Shaping a nanobody against a YkoF domain protein

The target is a putative thiamin/hydroxymethyl pyrimidine-binding YkoF domain protein from Prolixibacteraceae, possibly a single domain of it: MQVAVEISLYPLSDDFEKPVDTFLSLLANNPTIEVEPGKMSSIISGELADIMQALSQAMEEVFAQSPAVFNLKISNCCPV

The starting binder is a 125-residue nanobody: QVQLVESGGGSVQAGGSLRLSCAASGSTSSLYLLGWFRQAPGKEREGVAALLSFSDNTYYANSVKGRFTVSLDNAKNTVYLQMNSLKPEDTALYYCAAGRRFGRNNLDPGSFDYWGQGTQVTVSA

This is the structural model for those sequences.
Amino acid sequence: MQVAVEISLYPLSDDFEKPVDTFLSLLANNPTIEVEPGKMSSIISGELADIMQALSQAMEEVFAQSPAVFNLKISNCCPV
Amino acid sequence: QVQLVESGGGSVQAGGSLRLSCAASGSTSSLYLLGWFRQAPGKEREGVAALLSFSDNTYYANSVKGRFTVSLDNAKNTVYLQMNSLKPEDTALYYCAAGRRFGRNNLDPGSFDYWGQGTQVTVSA
């Protein structure tokens, strides 16, 4: 099932850039998904299962480094 | 708008080296995939090397692995292609390219949104 995900990361630590760079780098290891980073959020396109697995792995690593909040919107209509 | 300007092309004998530079200007903060393509006469444009601007991830065509190195100087918004052990079959017009997306095939022309005008590399036997 092809979906689009908008995801925002809100680090709760003083070093905002490192959690964002870590997150994007981990997503980049997933050749089955496409990522378009933006200023306030990223758009991820691909198979729902592939996206959720990539997110689970990347979020786990971000949370291991610092407290943070993610906000997700997931749609099965109007994929990029 | 984004503008990409290549430099450093030229003529060299086989076994020699060249370093290409690509200066990016304009709205560059949204460029996450940066790469080099080449096109020989009568052939399709092919991906040579690419990198992600926020990580150490790099991608190379099999024909150039071990000989070419792509790198980025973020302070100068400049992408480099170091070409060593050059062969006559490396002769082509080399293009710098940049994209706002990454993921599936980072050496596919369709992954890139902006293109330079190209710089000629000629390798003589």

The site on the target runs from a helix (Asp21 to Asn29), through a loop (Pro31 to Ile33), into a strand (Glu34 to Pro37). At the start, the nanobody's CDR2 meets the helix, and Tyr32 in CDR1 rests on target Pro37. CDR3 pairs Arg100 with target Glu36, and Arg101 and Arg104 with target Glu34, while its Phe102 spans helix and strand.

All structures and binding effects here are computed predictions, and none has been measured. Numbering is sequential along each chain rather than by an antibody scheme. Mutations are always in the nanobody, and each mutant is compared with the parent sequence, the best design up to that point.

What does Arg104Pro/Ser111Arg do in CDR3?

Result: The mutant is predicted to bind more tightly and becomes the parent sequence. Arg104 gives up its salt bridge to target Glu34, and the proline instead lies against target Pro31 and Thr32. Arg111 forms its own bridge to Glu34, where serine had no lasting contact, although Arg101 loses some packing there. The pair seems to add loop contact while keeping the acid paired.

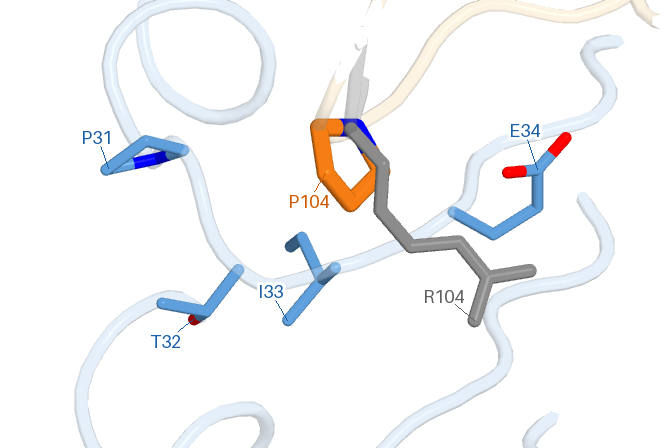
Arg104Pro beside target Pro31 to Glu34, with the old side chain gray, the new one orange and target residues blue. Dashes in these pictures mark polar contacts in a single prediction; the text follows the consensus of the predictions, so the two can differ.

How does Tyr59Lys/Phe102Arg, spanning CDR2 and CDR3, fare?

Result: Predicted binding is greatly reduced, and no reliable complex emerges. In the parent sequence, Tyr59 only grazes target Ala28, but Phe102 covers target Ala28, Val35 and Pro37 and hydrogen-bonds to Val35, backbone to backbone. A charge on that nonpolar patch is the likelier problem, though both mutations may contribute.

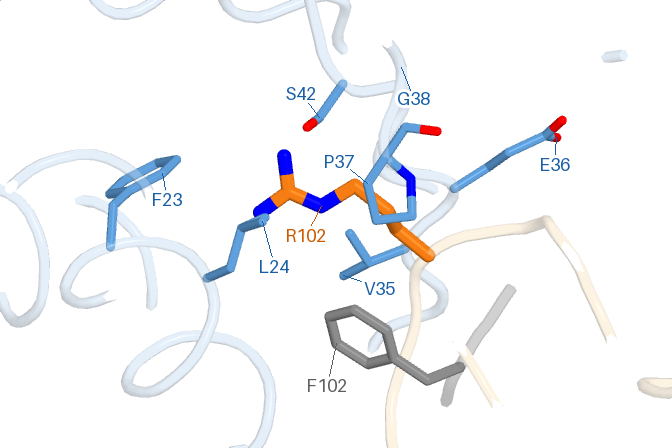
Phe102Arg, overlaid on the parent sequence's pose, with target residues including Leu24, Val35 and Pro37.

What happens with Tyr32Asn in CDR1?

Result: This mutation is expected to enhance affinity and is carried forward. Tyrosine and asparagine both sit against target Pro37, so the contacts do not explain the gain. A large ring appears unnecessary here.

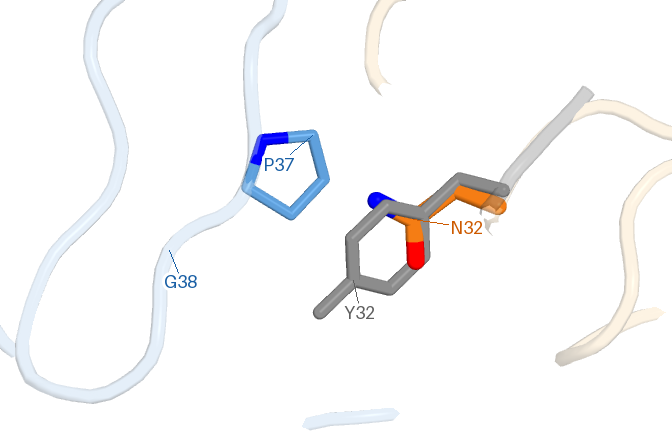
Tyr32Asn next to target Pro37 and Gly38.

What is the effect of Ser55His/Gly103His?

Result: The predicted effect is strongly negative, with no dependable binding pose. Ser55 in CDR2 had rested on target Ser25, and Gly103 in CDR3 had brushed target Ile33 and Glu34. Either histidine could crowd a close approach, and replacing glycine also restricts the shapes a loop can take.

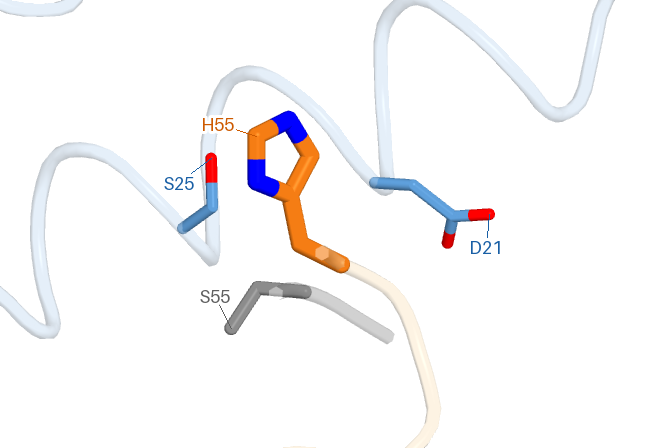
Ser55His near target Asp21 and Ser25.

What about Ser55Ala?

Result: Predicted binding is essentially unchanged, so the parent sequence stays. Alanine touches target Ser25 as serine did, and nearby Asn57 gains a hydrogen bond to that residue. The hydroxyl at position 55 seems dispensable.

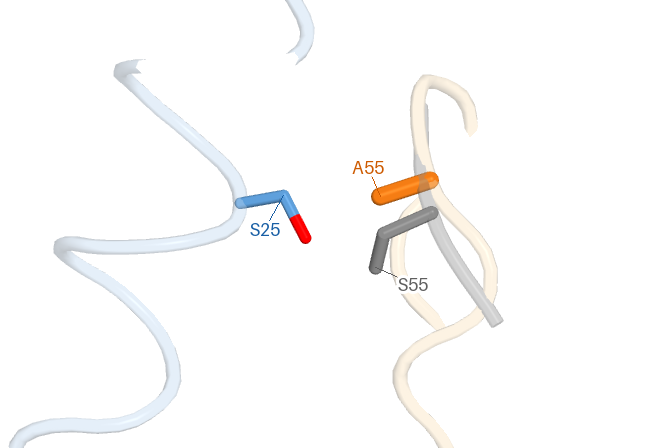
Ser55Ala beside target Ser25.

How do the neighbouring CDR3 mutations Phe102Tyr/Gly103Asp behave?

Result: They are predicted to be highly deleterious, and the nanobody has no convincing placement. Tyrosine adds a hydroxyl to the ring that lay on target Ala28, Val35 and Pro37. Aspartate puts a negative charge where glycine skimmed target Glu34. Burying a polar group, repelling the acid or straining the loop could each be responsible.

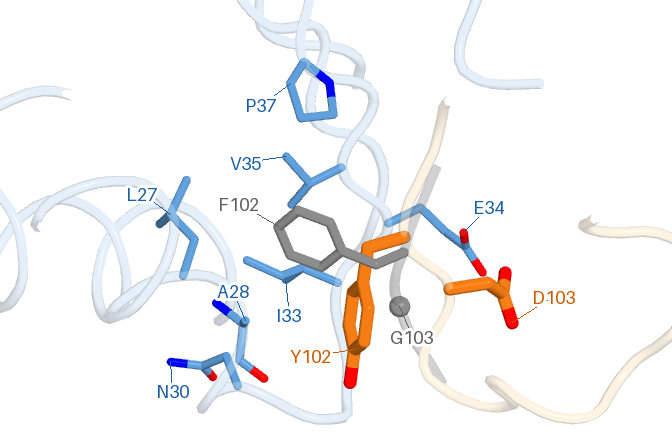
Phe102Tyr/Gly103Asp, overlaid on the parent sequence's pose, with target residues including Leu27, Ala28, Glu34, Val35 and Pro37.

What does Tyr59Trp/Phe112Tyr change?

Result: Predicted binding is improved, and both mutations join the parent sequence. The broader ring of Trp59 settles on target Ala28, which tyrosine had scarcely reached. Elsewhere in CDR2, Phe54 gains contact with target Asp21, and Asn57 hydrogen-bonds to the side chain and backbone of target Ser25. Position 112 in CDR3 makes no persistent contact with either residue, so tryptophan is the more plausible cause, though it is not tested alone.

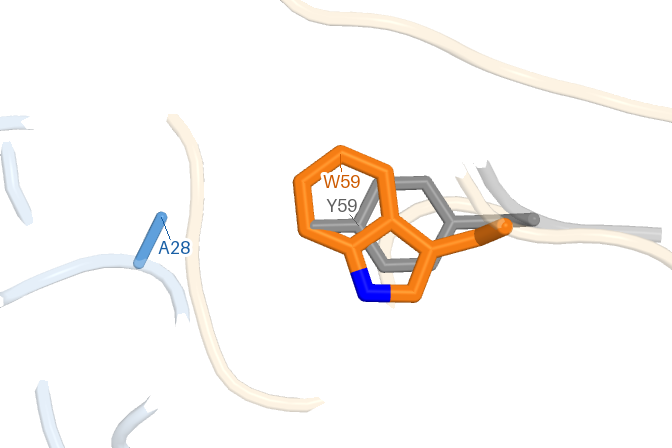
Tyr59Trp with target Ala28.

How does Pro104Ile compare?

Result: The mutant is predicted to bind more weakly. Proline by now lies against target Pro31, Thr32 and Glu34. Isoleucine keeps only the Thr32 packing, while its backbone gains a hydrogen bond to Glu34. A branched side chain may fit less comfortably beside this target loop.

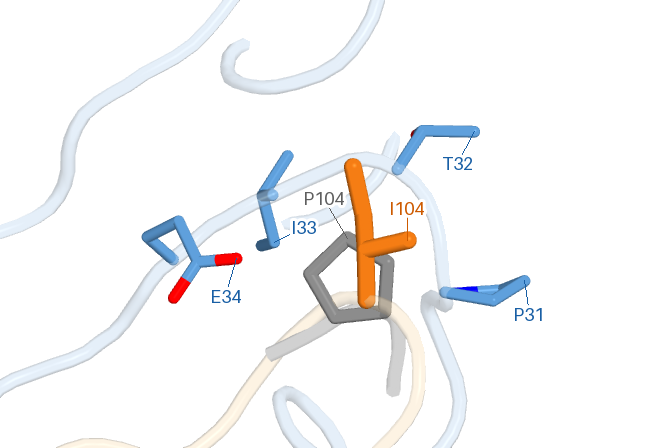
Pro104Ile alongside target Pro31 to Glu34.

What comes of Phe54Lys/Ser55Asp in CDR2?

Result: The pair is expected to reduce affinity sharply. Phe54 had covered target Asp21, Leu24 and Pro37, whereas lysine merely brushes Asp21. Asp55 sits closer against target Ser25 than serine did, but Asn57 loses its bond to the Ser25 backbone. Uncovering the nonpolar Leu24 and Pro37 is a likely cost, and an acid near target Asp21 may add to it.

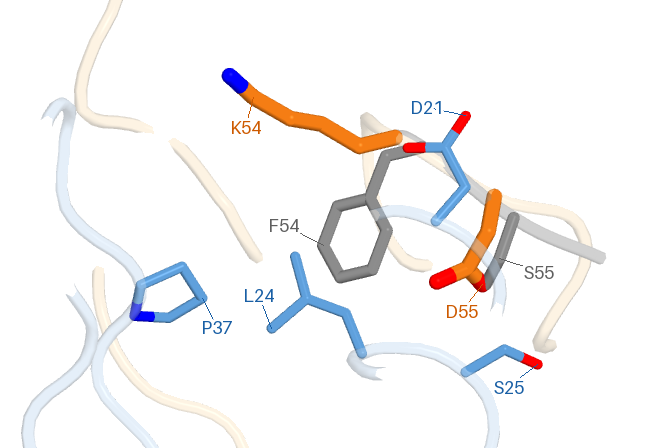
Phe54Lys/Ser55Asp with target Asp21, Leu24, Ser25 and Pro37.

What does Arg101Lys do?

Result: It is predicted to be neutral and is not kept. Lysine preserves the salt bridge to target Glu34 and the contact with target Glu36. It also packs against Glu34, as Pro104 stops doing so. Either positive side chain seems able to serve this acidic stretch.

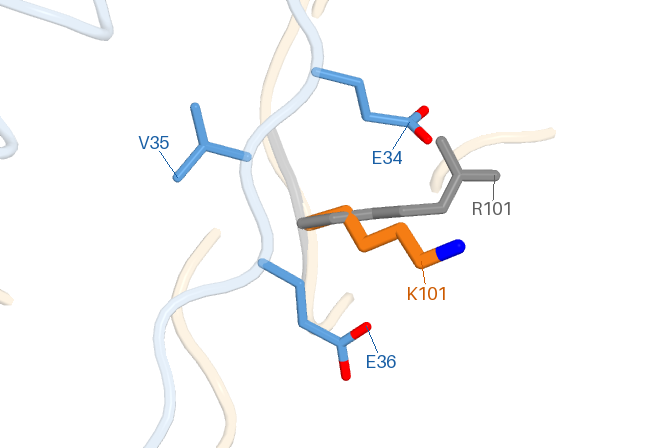
Arg101Lys beside target Glu34, Val35 and Glu36.

And Pro104Ala?

Result: Predicted binding is about the same, and proline stays. Alanine loses all the packing on target Pro31, Thr32 and Glu34, but gains a backbone hydrogen bond to Glu34. Isoleucine makes that bond too and fares worse, which suggests that compactness matters more here than the packing itself.

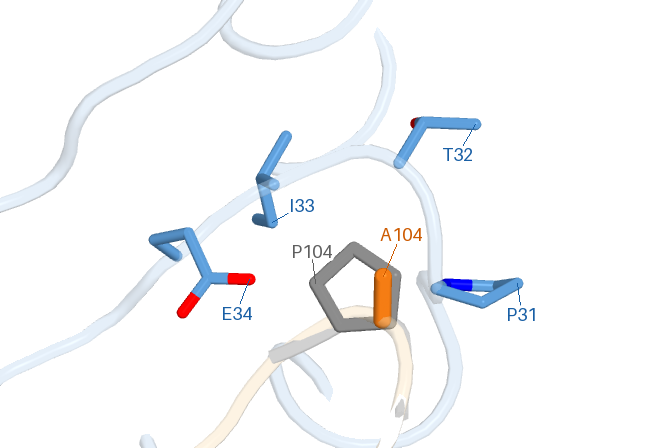
Pro104Ala near target Pro31 to Glu34.

What does Ser55Ala do in the current parent sequence?

Result: This time the mutation is predicted to be beneficial, and it is adopted. Serine has only a glancing contact with target Ser25 in this background, and alanine makes a firmer one. The intervening Tyr59Trp/Phe112Tyr may have shifted how CDR2 sits, so a mutation's value can depend on its surroundings.

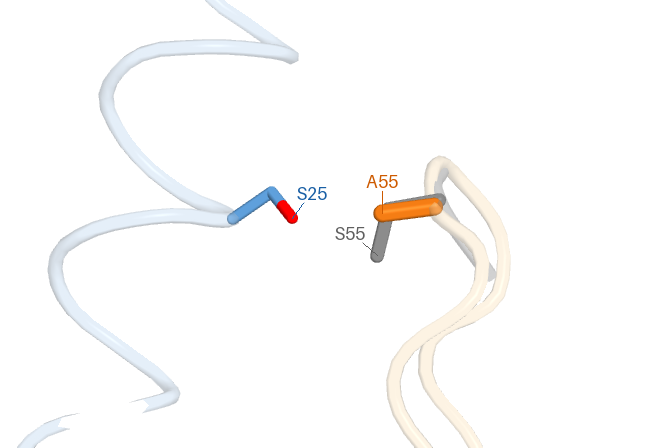
Ser55Ala with target Ser25.

How does Phe54Leu/Arg101Phe fare?

Result: The mutant is predicted to bind much more weakly. Leu54 still reaches target Leu24 and Pro37 but not Asp21. Phe101 touches target Glu36 yet cannot form a salt bridge with Glu34, and Arg100 loses its packing on Glu36. Since lysine is tolerated at 101, the missing charge is a reasonable suspect, though the smaller residue at 54 may share the blame.

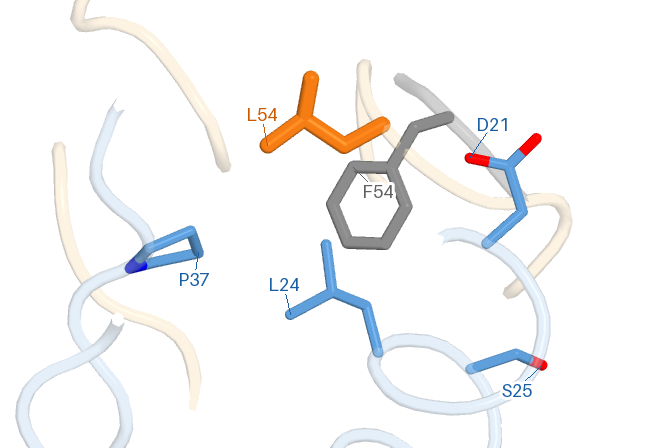
Phe54Leu with target Asp21, Leu24, Ser25 and Pro37.

What happens when Pro104Arg restores the starting residue?

Result: The predicted effect is negative. Arginine makes backbone hydrogen bonds with target Pro31 and Glu34, but its original salt bridge does not return. Proline's packing is gone, and Phe102 loses a contact it had acquired with target Leu27. With Arg101 and Arg111 already serving Glu34 in the parent sequence, another long, charged side chain may have little to offer.

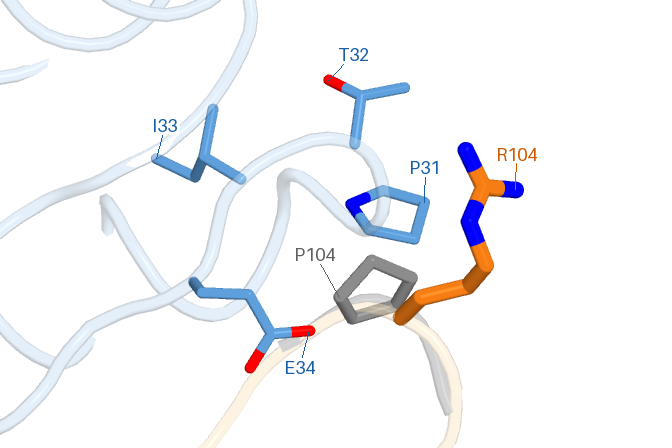
Pro104Arg beside target Pro31 to Glu34.

What is the effect of Arg100Asn/Phe102Leu?

Result: Predicted binding is far weaker. Asn100 trades the salt bridge to target Glu36 for a hydrogen bond to the backbone of target Pro37. Leu102 holds on to target Val35 and Pro37 but falls short of Leu27 and Ala28 in the helix. Nanobody Asn32 and Phe54 also lose hold of Pro37. Both the charge and the ring's reach probably matter, but their shares cannot be separated.

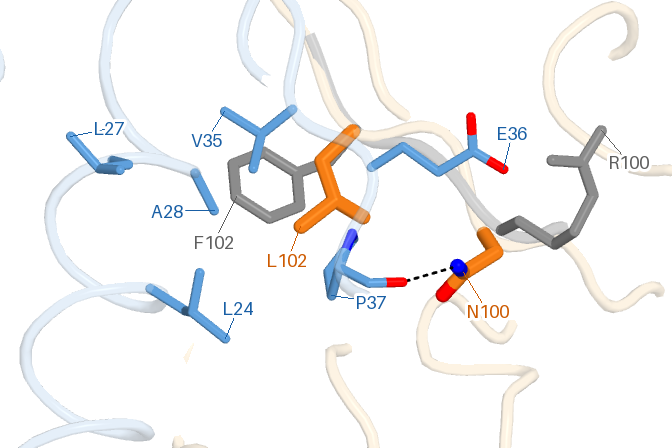
Arg100Asn/Phe102Leu with target residues including Leu27, Ala28, Val35, Glu36 and Pro37.

How about Pro104Val?

Result: Valine is expected to reduce affinity. Like isoleucine, it packs only against target Thr32 and makes a backbone hydrogen bond to Glu34. Further away, Asn32 and Phe54 lose interactions with target Pro37, and Arg100 loses packing on Glu36. Both residues branch close to the backbone, which may disturb how CDR3 sits.

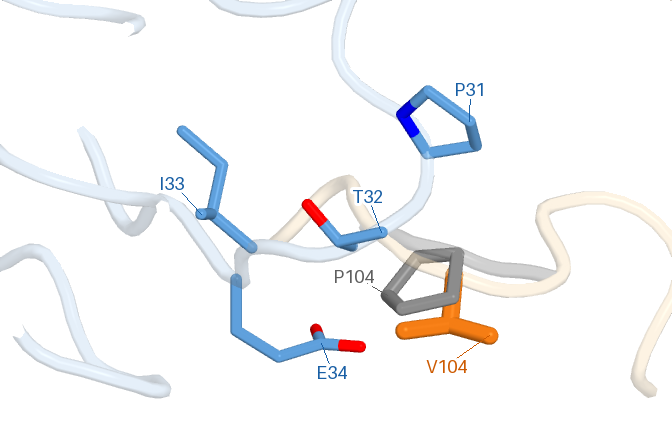
Pro104Val alongside target Pro31 to Glu34.

What does Asn32Leu do in CDR1?

Result: It is predicted to be strongly deleterious. In the parent sequence, Asn32 now hydrogen-bonds to the backbone of target Pro37 as well as resting on it. Leucine is similar in size and keeps the packing, but its side chain cannot make that bond. Phe54, Ala55 and Arg100 lose packing too, suggesting that the amide helps position the wider interface.

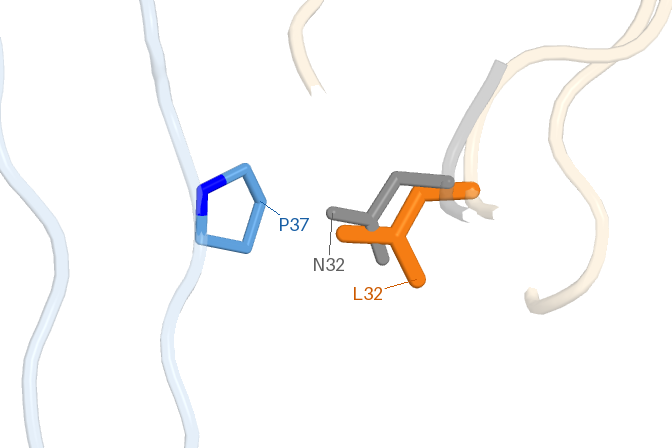
Asn32Leu next to target Pro37.

What changes with Asn57Phe in CDR2?

Result: Predicted binding drops steeply. Phenylalanine lies across target Ser25, Ala28 and Asn29, but forfeits asparagine's hydrogen bonds to Ser25 and Asn29. Its neighbours Phe54, Ala55 and Trp59 each lose a contact with the helix. The ring probably props CDR2 away from a surface better suited to a small polar group.

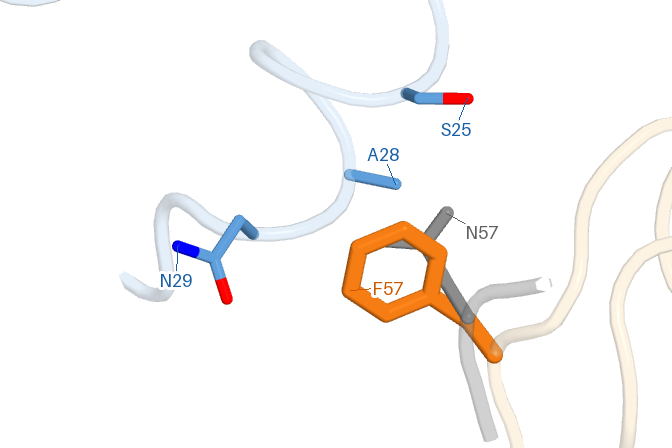
Asn57Phe with target Ser25, Ala28 and Asn29.

How does Arg100Lys/Pro104Ile fare in CDR3?

Result: The predicted effect is large and negative. Despite its charge, Lys100 only skims target Val35, Glu36 and Pro37, and the salt bridge disappears. Ile104 makes a backbone hydrogen bond to target Glu34 without proline's packing, while Asn32, Phe54 and Phe102 also lose contacts. Pro104Ile alone was less damaging in an earlier parent sequence, so lysine probably adds to the loss.

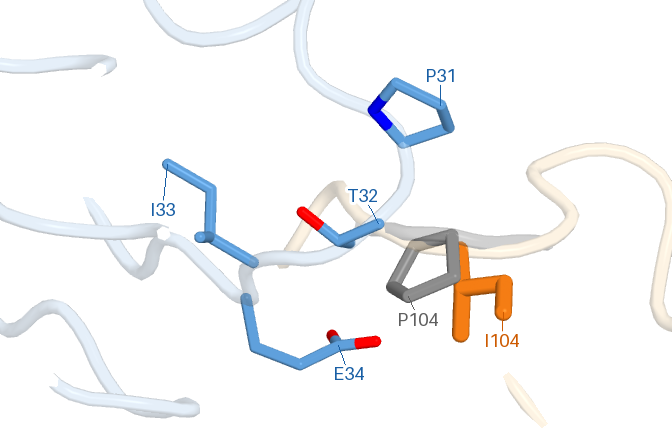
Pro104Ile near target Pro31 to Glu34.

The best design carries Tyr32Asn/Ser55Ala/Tyr59Trp/Arg104Pro/Ser111Arg/Phe112Tyr. It has a confidently modelled interface and is predicted to bind much more tightly than the starting nanobody.

Its sequence is: QVQLVESGGGSVQAGGSLRLSCAASGSTSSLNLLGWFRQAPGKEREGVAALLSFADNTWYANSVKGRFTVSLDNAKNTVYLQMNSLKPEDTALYYCAAGRRFGPNNLDPGRYDYWGQGTQVTVSA

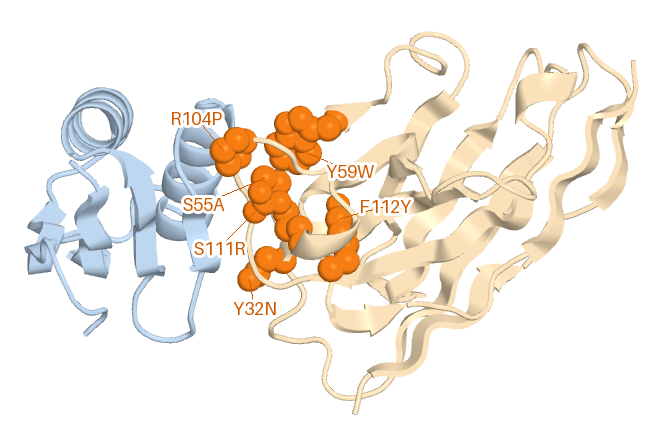
The whole final complex, with the target pale blue, the nanobody pale orange and side chains that differ from the start as orange spheres.

So what does this target want from a binder? The predictions favor aromatic cover for the nonpolar surface between its helix and strand. Nanobody Phe102 spans target Leu27, Ala28, Val35 and Pro37 and bonds to the Val35 backbone, Phe54 covers Leu24 and Pro37, and Trp59 rests on Ala28. Every mutant that replaces either phenylalanine fares much worse, although each also carries another mutation.

Around those rings, the predictions favor small hydrogen-bonding side chains: Asn32 for the backbone of target Pro37, and Asn57 for target Ser25 and Asn29. The acidic strand calls for positive charge, with Arg100 facing target Glu36, and Arg111 plus either arginine or lysine at 101 facing Glu34. Close approaches suit compact residues, namely alanine at 55, glycine at 103, and proline or alanine at 104.

The predictions argue against nonpolar replacements for the asparagines, and against branched or long side chains at 104. On the weaker evidence of paired mutations, they also discourage shrinking or charging the phenylalanines, crowding 55 or 103, replacing Arg100 and removing the charge at 101.